Engineer: The binder covers a patch where helices, strands and loops of the target meet. Much of it is greasy, with tryptophan, alanine, valine and proline side chains, and charged residues of both signs lie among them. The target is a secreted protein/lipoprotein from Virgisporangium, and the binder is a 64-residue minibinder.
Target sequence: MRAETPRWWEAGGRTTSALIAGLLVLSGCGAPRRDRSPEPPAVSLAPAATPTPDPSTSAVTAALAAYRSMWTSYIEAGRTTDPQDDAVIGRYADGDALAALQAGLDVNRRDGVIVKGDVTMSPKTTAMTPGKVEVLDCLDTSASTRVKATPGGAPFTDSPGGKRRVTASVRDLAGTWKVISFVPYEVGSC
Starting binder sequence: QFFFDFNQDEFFMFQFFAFPAIRKAKKKGIKDLDYFYKYFKSYFKDDEKLKRFMKYVEKLLKKL

Predicted starting complex, target first:
């Protein structure tokens, strides 16, 4: 006897993550020094020369800038139904991230919808490896909304946005840092 | 009409999360609704939001 194909999301468990997941951030942003503190005598290595900005700080700065610019360029491109500005997003996003943002613009333009307002970001790094930075953001879309580009049609009323967690992967692509992928979480996740 | 019912939160989650994941799964021949439920479940804290989200996933899978 075949079991019914229940819409098990309607009968689904109520096992919400009990804890605010972001609270269990065990990974700080990474200066990757495992502090093993034996007493190593410095093996008479000459001290380094004058301090310069280290590559990790430069990569973090560039990755966070690319992440921010991705969202702002997406918002700016969405203010009109003209696709002329869409190419700007490609300076800051690639791969799945670029494809998702382009598809979102296409949907809005098919529906005659534009974006008003802006978003607020507070990104930070959560991990780093050579050429790759992981980002965690609390993206706030509460000051942005979607509206009809021309008046006079059926009403289009967008609900308020809000704060949501976004995780993103940013990579150095031949000297240019771009967001390769991101995953949004629901409003209220941060 | 598929996206006209979305509020901003639903648009954001469906457009930037579900569509990319479904497109990737489609290339691998995956159409099983249970697969997508397990995949998406941990990204929602609110079960009612997850239920609405999965209704849109089901509609899209039926169109494929």
């Amino acid at each position: 006897m075949r079991a019914e194909t229940p819409r098990w999301w309607e009968a689904g468990g109520r096992t919400t993550s009990a804890l605010i997941a972001g609270l269990l951030v065990l990974s700080g942003c990474g200066a990757p020094r495992r502090d093993r503190s034996p007493e190593p005598p410095a093996v008479s290595l000459a001290p380094a020369a004058t301090p310069t900005p280290d590559p990790s700080t430069s990569a973090v700065t560039a990755a966070l800038a690319a992440y921010r610019s991705m969202w702002t360029s997406y918002i700016e491109a969405g203010r009109t139904t003209d696709p002329q500005d869409d190419a700007v997003i490609g300076r800051y996003a690639d791969g799945d991230a670029l494809a998702a943002l382009q598809a979102g613009l296409d949907v809005n333009r098919r529906d005659g919808v534009i974006v008003k307002g802006d978003v607020t970001m507070s990104p930070k790094t959560t991990a780093m490896t050579p050429g790759k930075v992981e980002v965690l953001d609390c993206l706030d879309t509460s000051a942005s909304t979607r509206v009809k580009a021309t008046p006079g049609g059926a009403p289009f009323t967008d609900s308020p946005g809000g704060k949501r967690r976004v995780t993103a992967s940013v990579r150095d692509l031949a000297g240019t840092w771009k967001v390769i992928s991101f995953v949004p979480y629901e409003v209220g996740s941060c | 009409q598929f996206f006209f019912d979305f509020n901003q939160d639903e648009f954001f989650m469906f457009q930037f999360f579900a569509f990319p994941a479904i497109r990737k799964a489609k290339k691998k021949g995956i159409k099983d609704l249970d697969y997508f439920y397990k995949y998406f479940k941990s990204y929602f804290k609110d079960d009612e939001k997850l239920k609405r989200f999965m209704k849109y996933v089901e509609k899209l899978l039926k169109k494929l």

Analyst: Every structure and binding outcome here comes from a computer prediction; none is a measurement. In the starting model, the binder's first helix does most of the work. Its Phe12 and Phe16 pack on the target's greasy residues, Asp9 forms a salt bridge with the target's Arg164, and Lys24 forms one with Asp96. The binder's loop around Phe44 to Asp46 meets the target's Glu186. This design is the first reference.

Engineer: Take Phe11Met + Pro20Lys, both in the first helix. Is this mutant likely to gain or lose affinity for the target?

Analyst: It is predicted to lose affinity, so the reference stays. Phe11 packs on the target's Gly104, Val107 and Arg146, while Pro20 only grazes Ala100. Neither new side chain can be placed reliably, so the contacts don't explain the loss. Swapping a flat aromatic ring for a flexible chain may contribute.

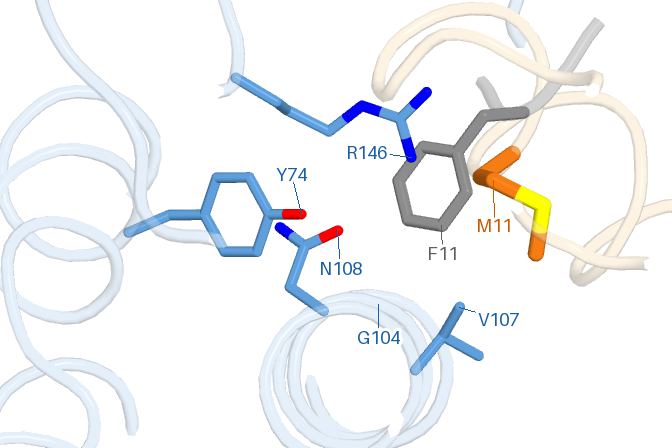
Close-up of Phe11Met, with the old side chain in gray, the new one in orange and target residues Tyr74, Gly104, Val107, Asn108 and Arg146 in blue. Throughout, dashed lines are the polar contacts of just the one model drawn; only those that persist from model to model count as bonds in the text.

Engineer: Would the binder bind better or worse after Phe12Tyr + Gln15Ile?

Analyst: Better, according to the model, and both mutations carry forward into a new reference. Tyr12 still packs on the target's Trp71, Arg164 and Pro184, trading Leu139 for Thr141. At position 15, glutamine packed on Ala103 and Gly104; isoleucine packs on Ala103 and Val107. A greasy side chain plausibly suits that spot better than a polar one, but the pose also shifts, and the two mutations aren't separated.

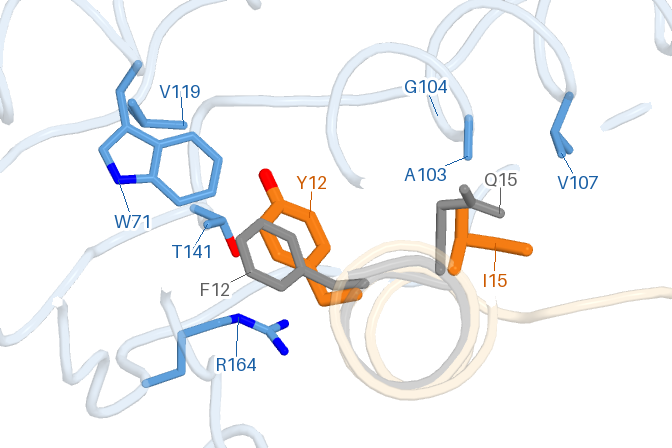
Close-up of Phe12Tyr and Gln15Ile, with target residues including Trp71, Ala103, Val107, Thr141 and Arg164.

Engineer: Does Asp9Tyr + Lys45Ala strengthen how the binder holds onto the target?

Analyst: No, binding is predicted to get much weaker, and neither mutation is kept. Asp9 makes a salt bridge with the target's Arg164 and a hydrogen bond to the backbone of Val187. Lys45, in a loop, uses its own backbone to hydrogen-bond Glu186. The mutant's contacts at both positions are uncertain, but a neutral tyrosine cannot replace aspartate's charge opposite Arg164, which probably hurts.

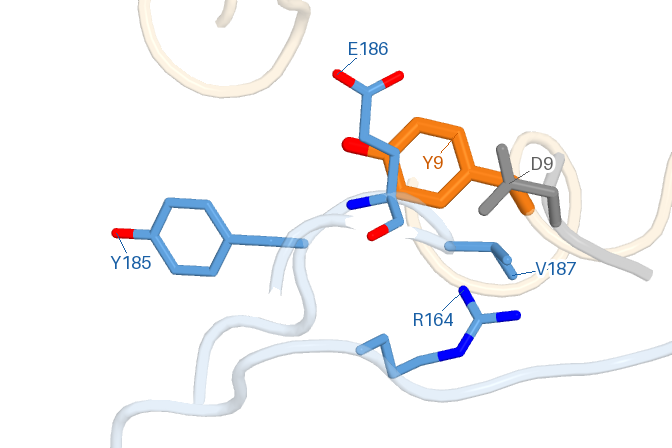
Close-up of Asp9Tyr laid onto the earlier design's pose, with target residues Arg164, Tyr185, Glu186 and Val187.

Engineer: Next is Lys45Leu + Leu60Phe. Is affinity likely to rise or fall?

Analyst: It is expected to rise, and this mutant becomes the reference. Leu45 keeps the backbone hydrogen bond to the target's Glu186, which doesn't depend on the lysine side chain. Position 60, in the third helix, has no steady target contact before or after. A salt bridge from the binder's Lys49 to Glu186 even disappears, so the listed contacts don't account for the gain.

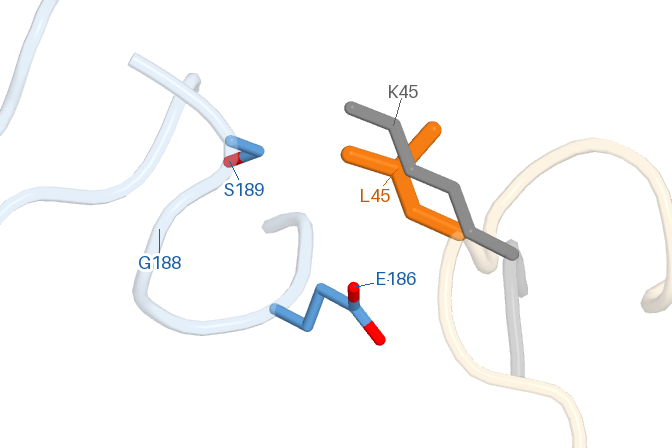
Close-up of Lys45Leu, with target residues Glu186, Gly188 and Ser189.

Engineer: Now three together: Phe4Lys + Phe11Arg + Tyr12Phe. Does the binder bind better or worse?

Analyst: Much better, by prediction, and all three carry forward. Phe11 packed on the target's Gly104, Val107, Asn108 and Arg146. Arg11 instead forms a salt bridge with Asp111 and a hydrogen bond to Asn108, though it sits near the like-charged Arg146. Phe12 returns, packing on Trp71, Leu139, Arg164 and Pro184. Position 4, in the leading loop, has no steady contact either way. The new charge pairing at position 11 may help, but no single mutation can be credited.

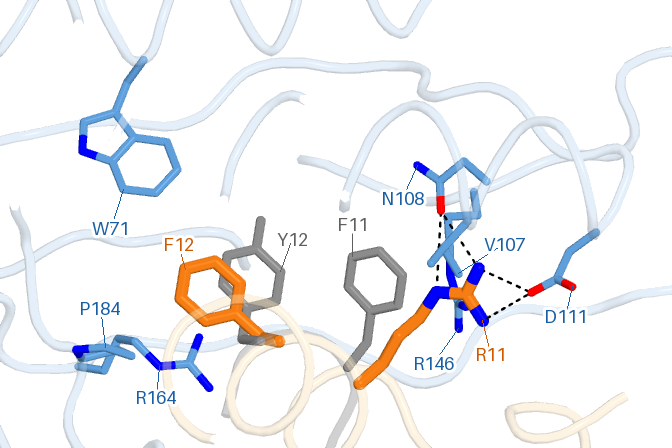
Close-up of Tyr12Phe and Phe11Arg, the old binder laid onto the new pose, with target residues including Trp71, Asn108, Asp111, Arg146 and Pro184.

Engineer: Does Phe16Gln + Arg23Val, again in the first helix, strengthen the hold?

Analyst: No, the hold is predicted to weaken greatly, so the reference stands. Phe16 packs on a broad greasy patch of the target: Trp71, Tyr74, Ala100, Leu101, Phe182 and Pro184. Gln16 keeps only Phe182 and a hydrogen bond to Tyr74. Arg23 packs on Trp9 and forms a salt bridge with Asp96; Val23 has no steady contact. Losing both greasy packing and a charge pair fits the result, without showing which matters more.

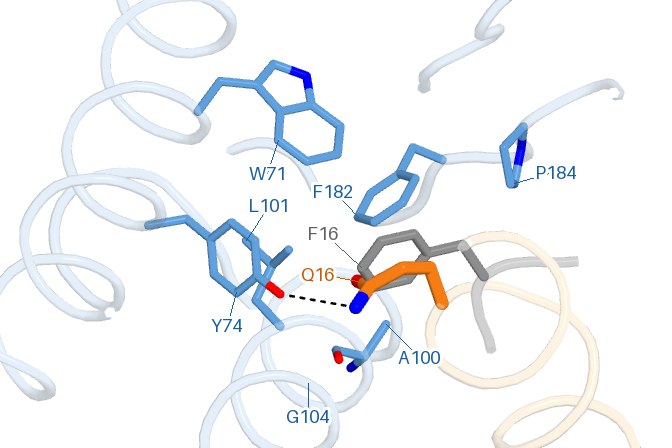
Close-up of Phe16Gln, with target residues Trp71, Tyr74, Ala100, Leu101, Gly104, Phe182 and Pro184.

Engineer: What about Lys31Gln + Phe44Ala, both in loops: a likely gain or loss of affinity?

Analyst: A large loss is predicted, and neither mutation is kept. Residue 31 has no steady contact in either version. Phe44 packs on the target's Glu186, whereas Ala44 scarcely reaches it. The pose shifts too, and the binder's Tyr43 loses its backbone pairing with Glu186. Alanine is probably too small to fill phenylalanine's place.

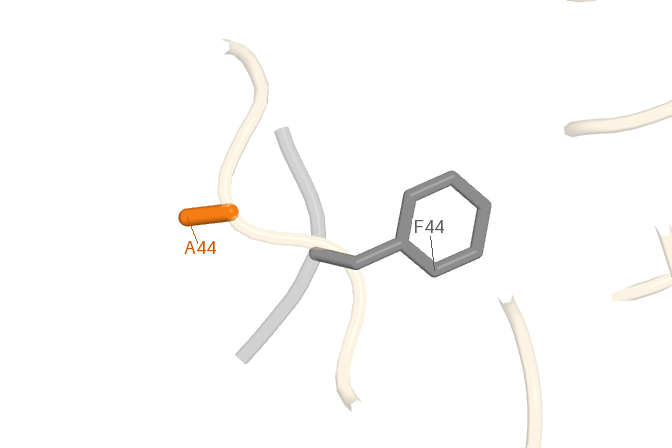
Close-up of Phe44Ala, the old binder laid onto the new pose, with no target residue near enough to be drawn.

Engineer: Would the binder bind better or worse with Phe12Trp + Tyr43Leu?

Analyst: Much worse, apparently, in the prediction; the reference is unchanged. Trp12 still packs on the target's Trp71, Leu139 and Arg164, but swaps Pro184 for Thr141. Leu43, in the second helix, keeps tyrosine's packing on Val183 and Tyr185 and the backbone pairing with Glu186. The bulkier tryptophan may fit less well, though this mutant alone can't assign the blame.

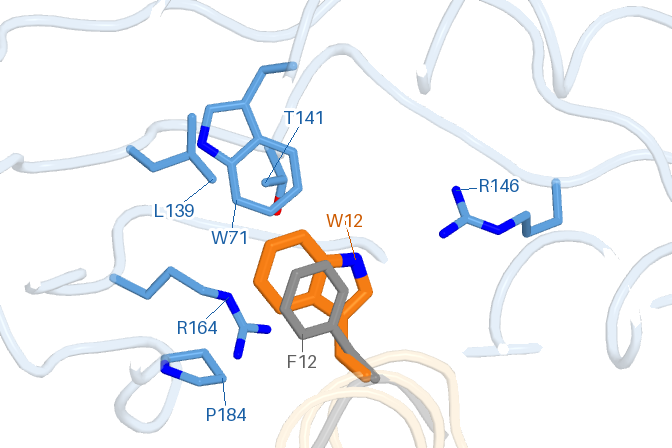
Close-up of Phe12Trp, the old binder laid onto the new pose, with target residues including Trp71, Leu139, Thr141, Arg164 and Pro184.

Engineer: Does Phe3Ile + Lys31Leu give a stronger grip?

Analyst: No, the grip is predicted to be weaker, and the reference stays. Phe3, in the leading loop, packs on the target's Val107; Ile3 hardly reaches it. Residue 31 still has no steady contact. The smaller, non-aromatic side chain at position 3 is a plausible cause.

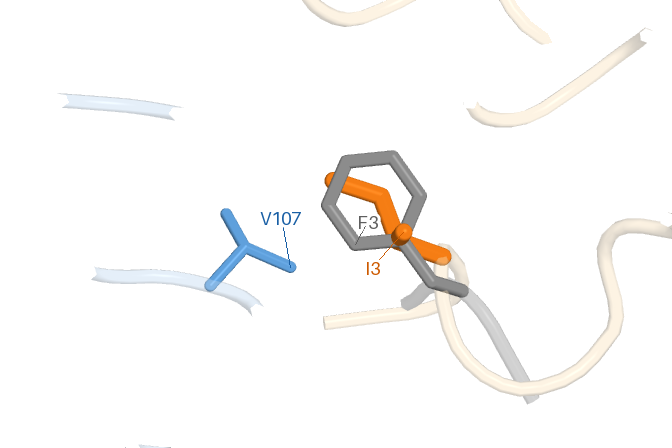
Close-up of Phe3Ile, the old binder laid onto the new pose, with target residue Val107.

Engineer: And Phe3Met + Gly29Ala? Is that mutant likely to gain or lose affinity?

Analyst: It is likely to lose a good deal of affinity, according to the model, so it isn't adopted. Met3 also makes only slight contact with the target's Val107. Residue 29, in a loop, has no steady contact before or after. Methionine is greasy but lacks an aromatic ring, which may matter here; a contribution from Gly29Ala can't be excluded.

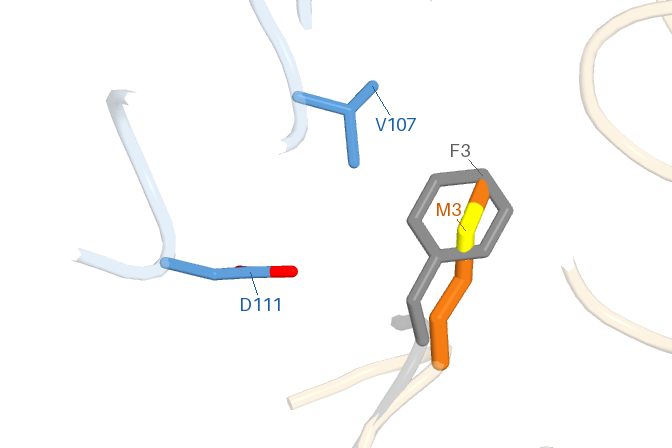
Close-up of Phe3Met, with target residues Val107 and Asp111.

Engineer: Then Phe3Leu + Phe19Glu. Better or worse?

Analyst: Worse, by prediction, and the reference holds. Leu3 has no steady contact where Phe3 packed on the target's Val107. Phe19, in the first helix, only skims Ala103, and Glu19 loses even that. The binder's Arg23 also stops packing on Trp9. The loss of the ring at position 3 is again a reasonable suspect, but the charge introduced at position 19 could contribute.

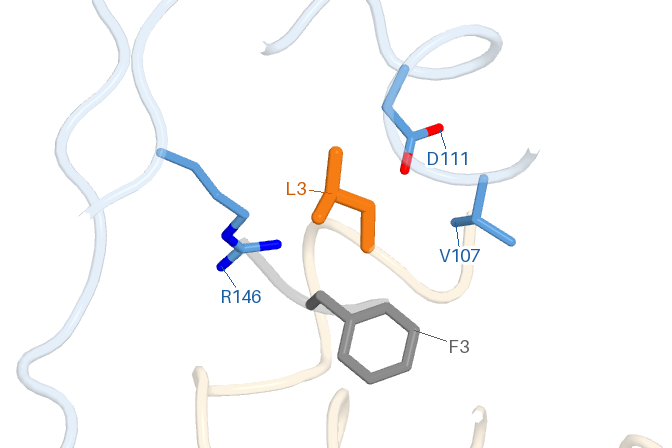
Close-up of Phe3Leu, with target residues Val107, Asp111 and Arg146.

Engineer: Does Ile15Met + Asp46Glu + Leu64Trp strengthen binding?

Analyst: No, it is predicted to weaken binding severely, and none of the three is kept. Met15 still packs on the target's Ala103 and Val107 but loses Gly104. Glu46 retains its backbone hydrogen bond to Glu186, and Trp64 gains packing on Trp9. Meanwhile, the binder's Lys49 loses its salt bridge with Glu186. That lost charge pair may contribute, but the mutations can't be told apart.

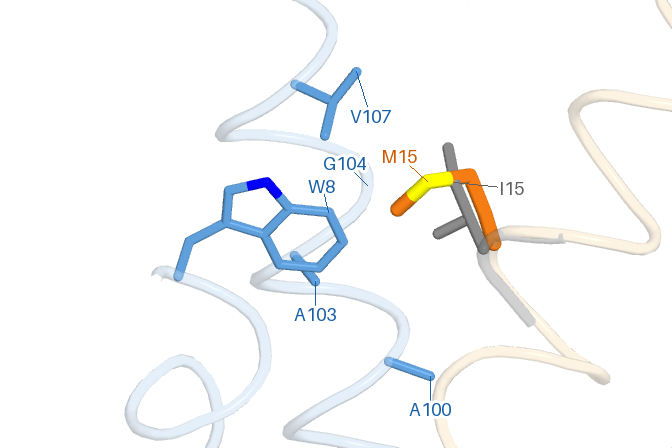
Close-up of Ile15Met, with target residues Trp8, Ala100, Ala103, Gly104 and Val107.

Engineer: With Phe17Leu + Ser42Pro, does affinity likely go up or down?

Analyst: Up, in the prediction, and both mutations enter the new reference. Phe17, in the first helix, packed on the target's Val183 and Pro184; Leu17 keeps only Pro184. Residue 42, in the second helix, just brushes Tyr185 in both versions. Elsewhere, the binder's Phe3 gains packing on Trp8 while Ile15 loses Ala103. These mixed changes don't clearly explain the improvement.

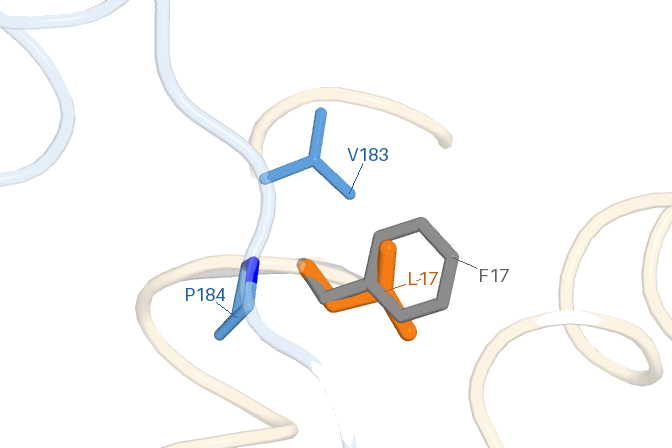
Close-up of Phe17Leu, with target residues Val183 and Pro184.

Engineer: Would Ile15Lys + Phe44Lys bind better or worse?

Analyst: Much worse, the model suggests, so the reference remains. Lys15 still packs on the target's Gly104 and Val107, but Lys44 loses phenylalanine's contact with Glu186. The pose shifts, and the binder's Arg11 loses both its salt bridge with Asp111 and its hydrogen bond to Asn108. Placing charge at a greasy position such as 15 is plausibly costly, though either lysine could be responsible.

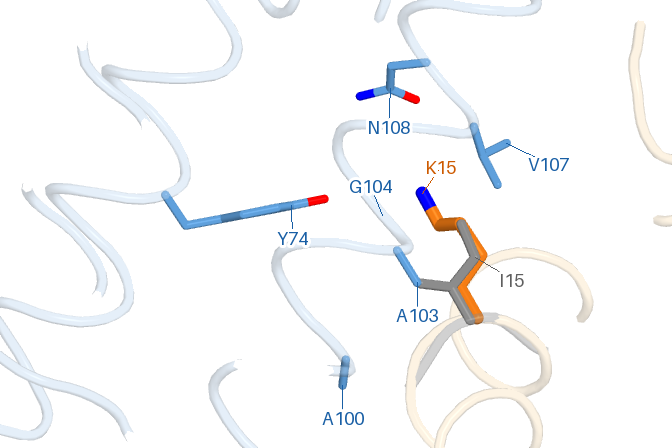
Close-up of Ile15Lys, with target residues including Tyr74, Ala103, Gly104, Val107 and Asn108.

Engineer: Does Tyr43Leu + Phe44Tyr tighten the hold on the target?

Analyst: No, binding is predicted to stay roughly where it was, and the reference isn't replaced. Leu43 keeps the packing on the target's Val183 and Tyr185 and the backbone pairing with Glu186. Tyr44 still packs on Glu186, as an aromatic residue plausibly can. Because Tyr43Leu is tolerated here, suspicion for the earlier Phe12Trp + Tyr43Leu loss leans toward tryptophan, though the reference has changed since then.

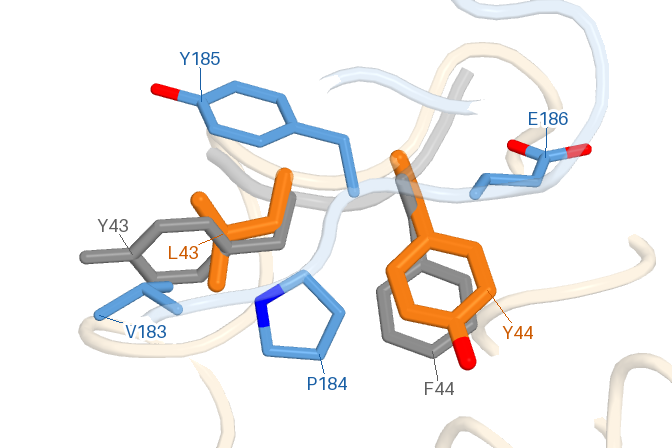
Close-up of Tyr43Leu and Phe44Tyr, with target residues Val183, Pro184, Tyr185 and Glu186.

Engineer: Which design comes out best overall?

Analyst: The reference set by Phe17Leu + Ser42Pro, which is predicted to bind far better than the start. It carries Phe4Lys, Phe11Arg, Gln15Ile, Phe17Leu, Ser42Pro, Lys45Leu and Leu60Phe, with the original Phe12 restored.
Final binder sequence: QFFKDFNQDERFMFIFLAFPAIRKAKKKGIKDLDYFYKYFKPYFLDDEKLKRFMKYVEKFLKKL

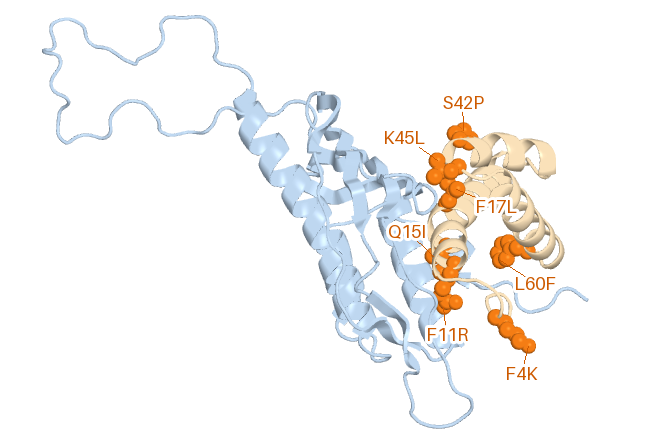
The whole final complex, with the target in pale blue, the binder in pale orange and the side chains that differ from the start as orange spheres.

Engineer: So what does this target want from a binder?

Analyst: The predictions favor a first helix that is greasy at its center and charged where the target offers a partner. Phe16 suits the patch around Trp71, Ala100 and Phe182, and a polar replacement looks risky. Position 12 favors phenylalanine or tyrosine, with the choice between them unsettled and tryptophan doubtful. Position 15 favors isoleucine over methionine or lysine, though other mutations came along each time.

For charge, the predictions favor keeping Asp9 opposite Arg164 and Arg23 near Asp96. Arg11, facing Asp111 and Asn108, appears in the largest single improvement, but alongside other mutations.

In the loops, phenylalanine at position 3 looks best near Val107: isoleucine, methionine and leucine all accompany losses. Position 44 favors an aromatic residue against Glu186, since tyrosine holds up while alanine and lysine appear in much weaker mutants. Leucine is accepted at positions 17, 43 and 45, at least in the combinations tried. Above all, the predictions favor avoiding mutations that trim those aromatic anchors or remove a charge that has a partner on the target.